User: What surface does this nanobody cover on its target, a Flavobacterium nucleotidyltransferase?

Target: MENQDIRWKQRFQHFVNAFKQLKNAKQLKSERAFTELELQGVIQAFEVSQELSWKVMKDFLEEQGKTDLFGSKNAVKEAFNVGLILNGEIWLEMIKSRNITSHIYDQTEVLAILEIILNDYFPVFIGFEEKMKTYL

Starting nanobody: QVQLQESGGGLVQAGGSLRLSCAASGSIVSESFMTWYRQAPGKQREWVATMVPGGSTKYASSVEGRFTLSRDNAKNTVYLQMNSLKPEDTAVYYCNLIDPSGSYWGQGTQVTVSS

Predicted starting complex, target first:
């Protein structure tokens, strides 16, 4: 194997797979209401996509020679500083939202958060996916 | 202990306006998921509007363009400005706060819109 940057590319593939579940959910929402199980699945897909995305940022930036990238906030801030992402504030907001989703049990609460995930956060993941593909 | 106090409900004629307040103690509204719900008699609780910690807002389609969320971080309070009120907006309005420690509810405030 020739590629010294394989770590972020391997993790990026995991991100793409996780984010596909959010794409499927967005399509499904346009067709019908979610079941309770599907609502839980959308929340999980967001959580995994958010976690994998900042880890991809970290791995990519470490390949570029950045050091001391500990944790999601540092990775997101540095990715914004170097222009890898454009929406630093909404990425930091997603970190906070992910930390809160574990306390969401009521179906009405899930529906409120789901609107934000699929309408506000989803385009940010699309932009990230497209940006990282340019480095493959 | 997280506590929420709703206020600002009342009786108003159709076309009128009200501003609901949700004052929080024991948690910080700007670090929390703040949501308004409403429940009319005999109906299920309905999502109205949400503000995420970063300040982004989302509204149910039935209220979008008429209702506006805002907050005052110094008073640790979230507001729901309700304009162009309709009889179908009549309900008890509940404030909900979700932070890393859990989900918390206020007691509700009655909004009655007469024709």
């Amino acid at each position: 194997m020739e590629n010294q940057d394989i770590r972020w590319k391997q993790r990026f593939q995991h991100f793409v797979n996780a984010f596909k579940q959010l794409k499927n959910a967005k399509q499904l929402k346009s067709e019908r209401a979610f079941t309770e199980l599907e609502l839980q699945g959308v929340i999980q897909a967001f959580e995994v996509s958010q976690e994998l995305s900042w880890k991809v940022m970290k791995d990519f930036l470490e390949e570029q020679g950045k050091t001391d990238l500990f944790g999601s906030k540092n990775a997101v801030k540095e990715a914004f500083n170097v222009g890898l992402i454009l929406n630093g504030e909404i990425w930091l907001e997603m970190i906070k939202s992910r930390n809160i989703t574990s306390h969401i049990y009521d179906q009405t609460e899930v529906l409120a958060i789901l609107e934000i995930i699929l309408n506000d956060y989803f385009p940010v993941f699309i932009g990230f996916e497209e940006k990282m593909k340019t480095y493959l | 202990q997280v506590q929420l106090q709703e206020s600002g409900g009342g009786l108003v004629q159709a076309g009128g306006s009200l501003r609901l307040s949700c004052a929080a103690s024991g948690s910080i509204v700007s670090e929390s998921f703040m949501t308004w719900y409403r429940q009319a008699p005999g109906k299920q609780r309905e999502w109205v509007a949400t503000m995420v910690p970063g300040g982004s807002t989302k509204y149910a389609s039935s209220v979008e363009g008429r209702f506006t969320l805002s907050r005052d971080n110094a008073k640790n309070t979230v507001y729901l400005q309700m304009n162009s009120l309709k009889p179908e907006d009549t309900a008890v309005y509940y404030c909900n706060l979700i932070d890393p420690s859990g989900s918390y509810w206020g007691q509700g405030t009655q909004v009655t819109v007469s024709s």

Advisor: It covers a mostly helical face, where the target's hydrophobic I100, A112, I113 and I116 lie among charged E93, K96, E109, E115 and D120. Every structure and binding effect discussed here is calculated, not measured. Numbering runs sequentially along each chain, without an antibody scheme.

User: What do the nanobody swaps S56->R and T57->L do in CDR2?

Advisor: S56 hydrogen-bonds to target E93, and T57 grazes target D120. Predicted affinity rises, so this variant becomes the parent, the design that further swaps build on. R56 forms salt bridges with target E93 and D120 and rests against I90, while L57 has no lasting contact. Arginine's reach across the acidic patch probably helps, though the swaps are not separated.

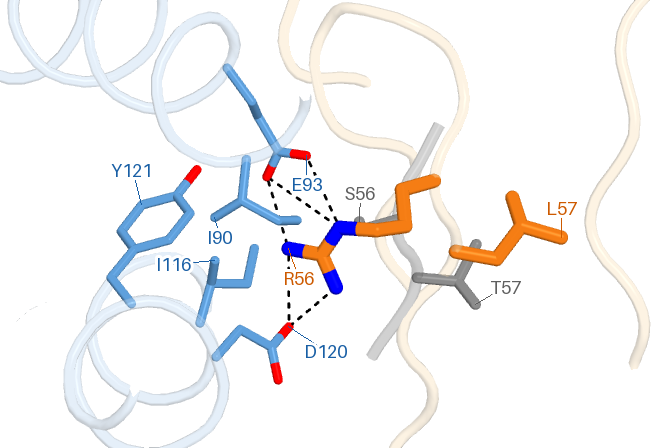
S56->R and T57->L, with old side chains gray, new ones orange, and target residues including I90, E93 and D120 blue. Each close-up shows one of several predicted models, with close polar atoms joined by dashes; the description keeps to bonds found in a majority of the models.

User: What about T35->Y, R56->H and K58->R?

Advisor: T35 in CDR1 brushes target A112, R56 bridges the acidic patch, and K58 in CDR2 meets target I116 and pairs with D120. Computed binding goes down sharply, and the parent stays. No reliable pose emerges, so lost salt bridges or crowding by tyrosine are only guesses.

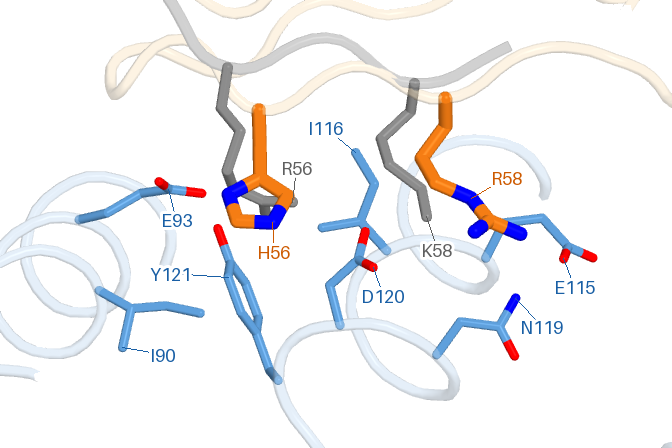
R56->H and K58->R with target E93, I116 and D120.

User: How do F33->T, T35->I and N96->L fare?

Advisor: F33 in CDR1 lies against target S97, I100 and I113; T35 skims target A112, and N96 in CDR3 skims target E109. This variant is a poorer predicted binder than the parent. I35 and L96 sit more snugly on those same partners, but T33 hardly reaches target I100 and I113. Losing the ring's hydrophobic cover may outweigh the added packing.

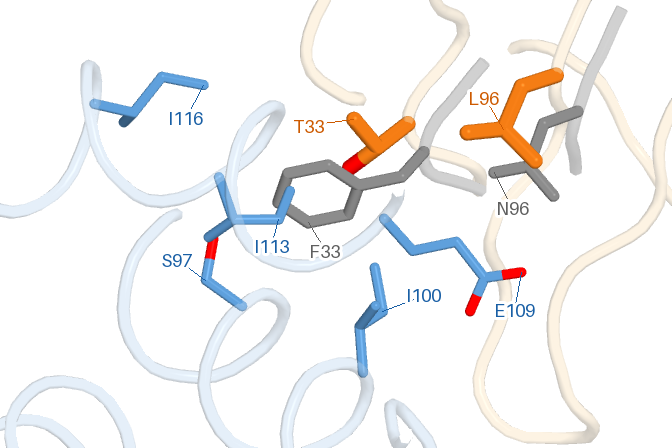
F33->T and N96->L near target S97, I100, E109 and I113.

User: And F33->N with S103->P?

Advisor: F33 covers the patch around target I100, while S103 in CDR3 hydrogen-bonds to target E109. The calculation disfavors the pair. N33 keeps only target I100, P103 touches E109 without the bond, and framework Y37 and R45 lose a backbone hydrogen bond and packing, respectively, at target T108. Either a polar amide on a hydrophobic patch or the missing hydroxyl could be responsible.

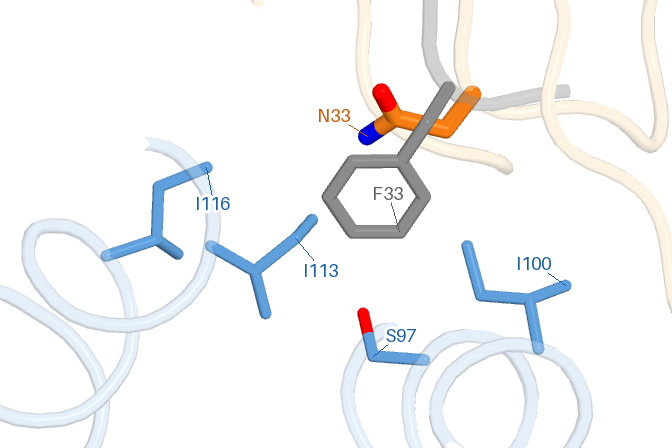
F33->N beside target S97, I100 and I113.

User: What happens with R56->L and S101->K?

Advisor: R56 pairs with target E93 and D120, and S101 in CDR3 lightly touches target H103. Predicted affinity falls. L56 leans on target D120 but cannot form salt bridges, while K101 stays as marginal as the serine, so the lost charge at 56 is the likelier cause.

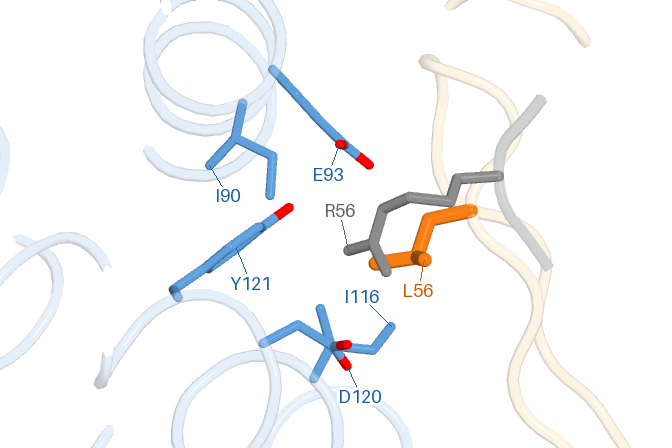
R56->L near target I90, E93 and D120.

User: How about P100->N and G102->I in CDR3?

Advisor: The backbone of P100 hydrogen-bonds to target H103, which G102 grazes. Computed binding is about level, and the parent is kept. That bond disappears and both new side chains make only faint contact, but binder S101 bonds to the target backbone at I100 and S102, and binder P53 meets target I100. These changes may cancel out.

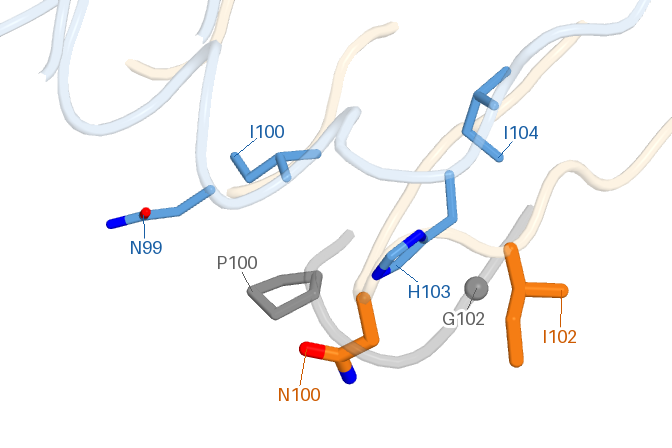
P100->N and G102->I alongside target I100, H103 and I104.

User: And D99->N with G102->H in that loop?

Advisor: D99 brushes target I100 and H103, and G102 brushes H103 too. Predicted affinity hardly moves, so neither swap is adopted. Binder N99 skims target I100 and H102 finds no stable partner, although binder Y37 gains contact with target A112. Both positions seem peripheral.

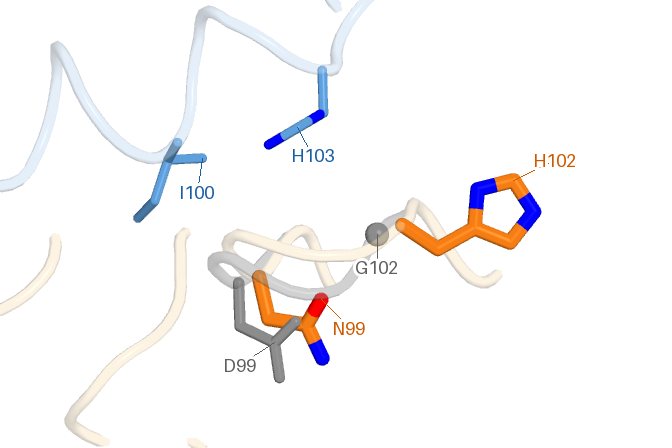
D99->N and G102->H by target I100 and H103.

User: What do R56->K and S101->K give?

Advisor: R56 spans target E93 and D120 and touches I90; S101 sits at the edge of target H103. This variant is a far poorer predicted binder. K56 only grazes arginine's partners, and K101 remains marginal. Positive charge alone appears insufficient, perhaps because bridging needs arginine's longer, forked side chain. The contacts do not clearly explain why lysine fares worse than leucine.

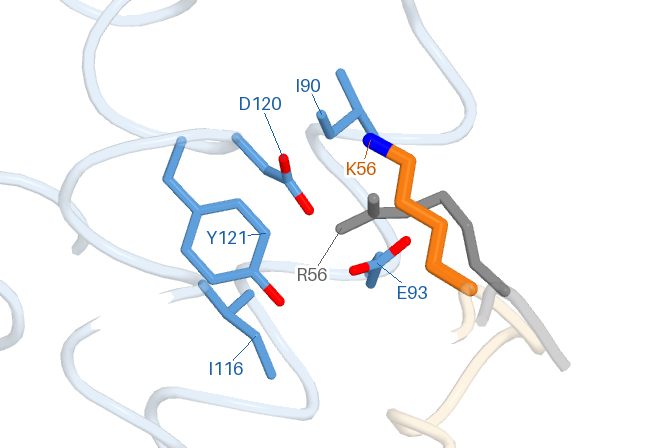
R56->K with target I90, E93 and D120.

User: What about T50->W and K58->R in CDR2?

Advisor: T50 scarcely reaches target A112 and I116, while K58 lies on I116 and pairs with D120. The calculation favors this variant, which becomes the parent. W50 settles against target I116, and R58 keeps the salt bridge. Binder R45 gains a salt bridge to target D106, although F33 leaves target I113, and Y37 and W105 lose hydrogen bonds to target T108 and E109. Tryptophan plausibly fills space that threonine leaves open, but neither swap is isolated.

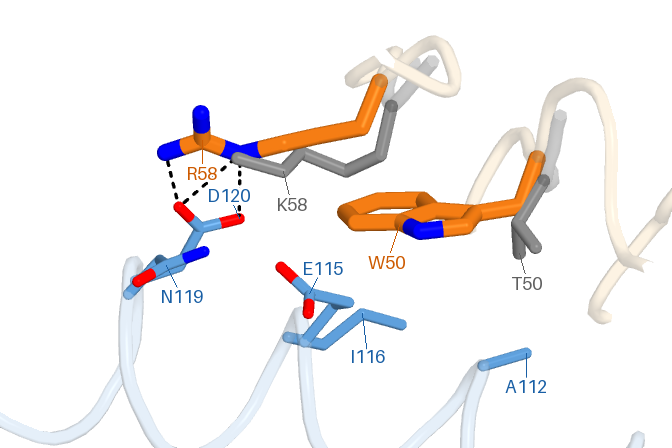
T50->W and K58->R near target A112, I116 and D120.

User: How do S30->D and V52->L fare?

Advisor: S30 in CDR1 has no regular partner, and V52 in CDR2 rests on target E93. Predicted affinity is lower than the parent's. D30 stays free, L52 contacts target E93 and I116, and W50 adds target A112. The extra packing leaves the decline unexplained.

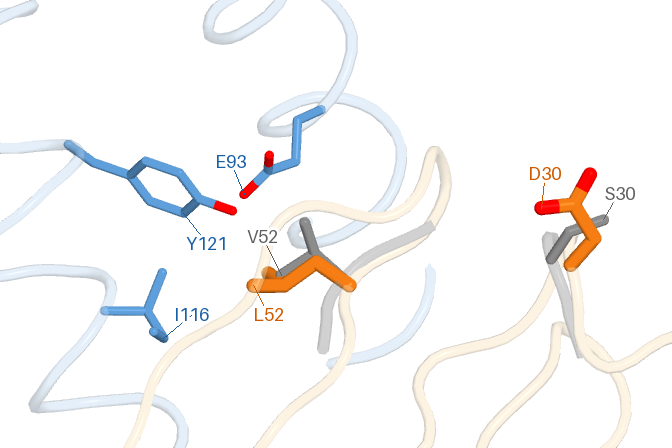
S30->D and V52->L with target E93, I116 and Y121.

User: And S30->D, F33->L and V52->L together?

Advisor: In this parent S30 is free, F33 covers target K96, S97 and I100, and V52 meets target E93. Computed binding goes down. D30 grazes target K96, L33 retains only I100, and L52 adds I116. Binder W50 and I98 gain packing, but framework W47 loses target A112 and E115. The losses at 33 and 47 may outweigh the gains.

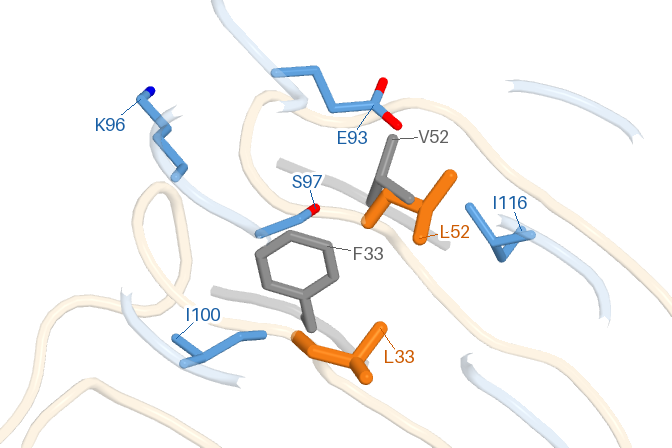
F33->L and V52->L among target E93, K96, I100 and I116.

User: What about just F33->L and V52->L?

Advisor: Again F33 starts on target K96, S97 and I100, and V52 on E93. The pair is strongly disfavored by the calculation. The leucines make the same contacts as in the previous variant. Binder E31 pairs with target K96 and W50 gains target A112, while W47 loses target E115. Reduced cover may contribute, but the size of the drop is unexplained.

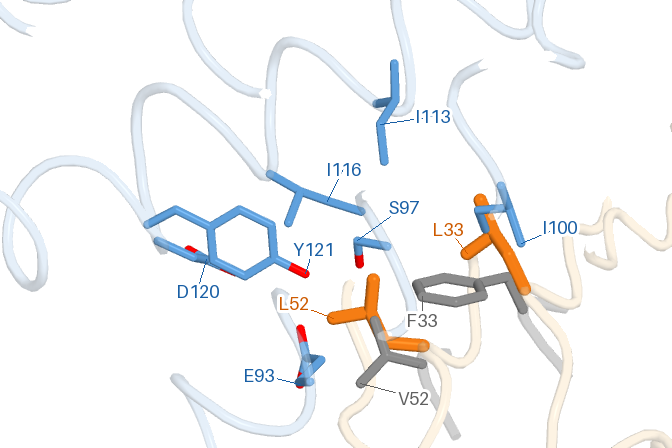
F33->L and V52->L beside target E93, S97, I100 and I116.

User: What do V29->T and S30->D do in CDR1?

Advisor: Neither original residue holds a contact with the target. Predicted affinity is essentially unchanged, and the parent stays. T29 remains free, while D30 forms a salt bridge with target K96. F33 shifts from target K96 and S97 to I113 and I116, W50 gains target E115, and R45 loses target D106. One salt bridge may simply replace another.

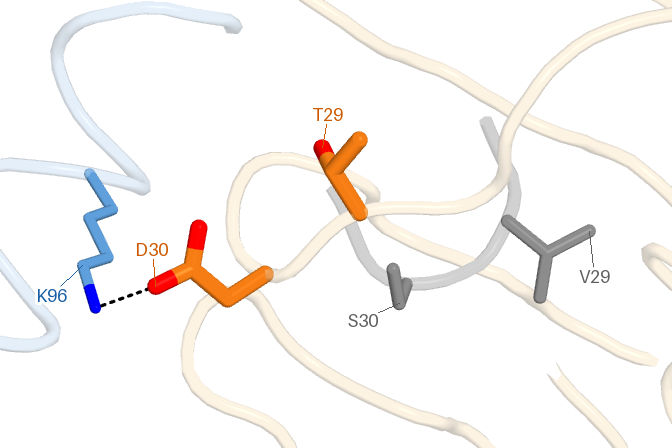
V29->T and S30->D near target K96, with the old binder laid onto the new pose.

User: How about P53->K and R58->K in CDR2?

Advisor: P53 rests against target K96, and R58 pairs with target D120. Predicted affinity falls steeply, with no trustworthy pose to inspect. Lysine at 58 is tolerated in earlier parents, so suspicion leans toward K53, which could repel target K96 or loosen the loop.

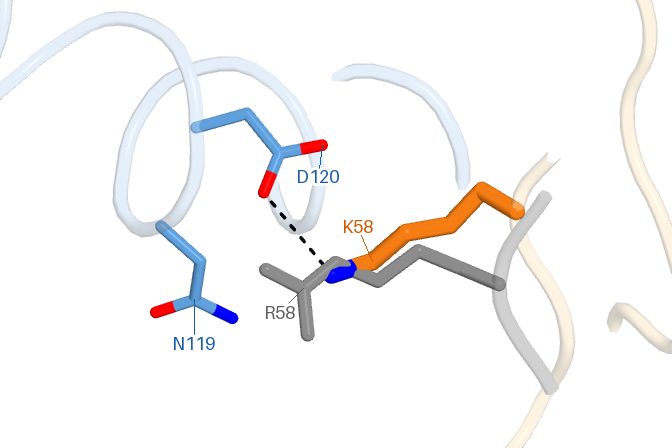
R58->K with target N119 and D120.

User: And V29->T, F33->L and V52->L?

Advisor: V29 has no steady partner, F33 lies on target K96, S97 and I100, and V52 touches target E93. Computed binding goes up greatly, making this the parent. L33 contacts target I100, and L52 contacts E93 and I116. W50 now presses on target A112 and hydrogen-bonds to its backbone, E31 meets target K96, and W47 keeps its contacts, though R45 loses target D106.

Only V29->T separates this from the strongly disfavored leucine pair, yet T29 has no steady target contact and changes little alongside S30->D. It may adjust CDR1 so that the leucines fit, but the contacts do not establish that.

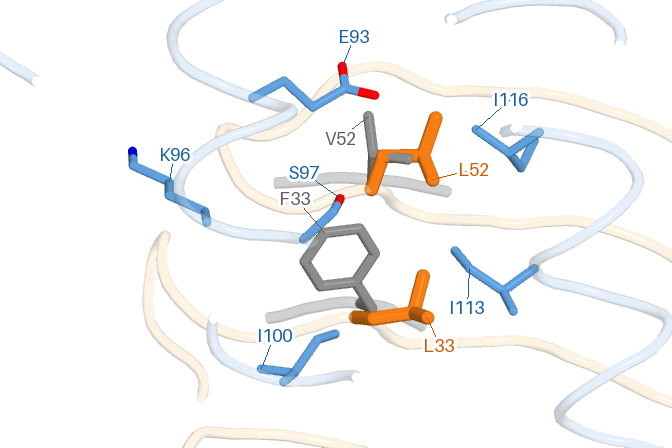
F33->L and V52->L near target E93, K96, I100 and I116.

User: Which design is best overall?

Advisor: That variant, a far better predicted binder than the start, with a confidently modelled interface. It carries V29->T, F33->L, T50->W, V52->L, S56->R, T57->L and K58->R.

Final nanobody: QVQLQESGGGLVQAGGSLRLSCAASGSITSESLMTWYRQAPGKQREWVAWMLPGGRLRYASSVEGRFTLSRDNAKNTVYLQMNSLKPEDTAVYYCNLIDPSGSYWGQGTQVTVSS

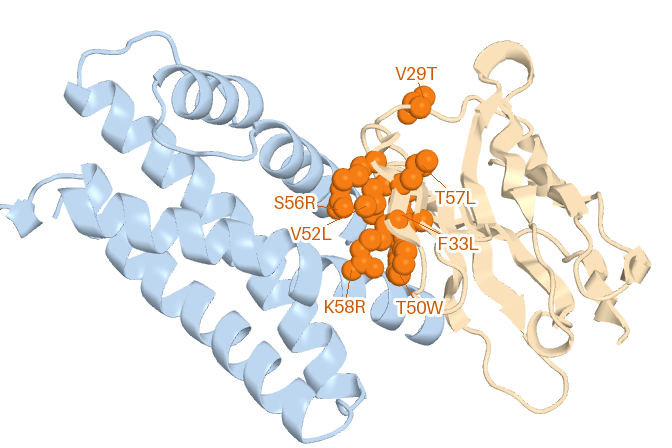
The whole final complex, with the target pale blue, the binder pale orange, and side chains that differ from the start as orange spheres.

User: So what does this target want from a binder?

Advisor: The predictions favor a hydrophobic center with charged and polar partners around it. Binder W47, W50 and L52 cover the target's A112 and I116 region, while L33, I98 and P100 cover target I100. Arginine at 56 bridges target E93 and D120, and arginine at 58 pairs with E115 and D120. Binder N96, S103 and W105 donate hydrogen bonds to target E109, and framework Y37 and R45 rest on target T108.

The calculations disfavor variants with small polar residues at 33, replacements for R56, or lysine at 53, although each comes with other swaps. Leucines at 33 and 52 are favored only together with threonine at 29, so the predictions support keeping those three as a set.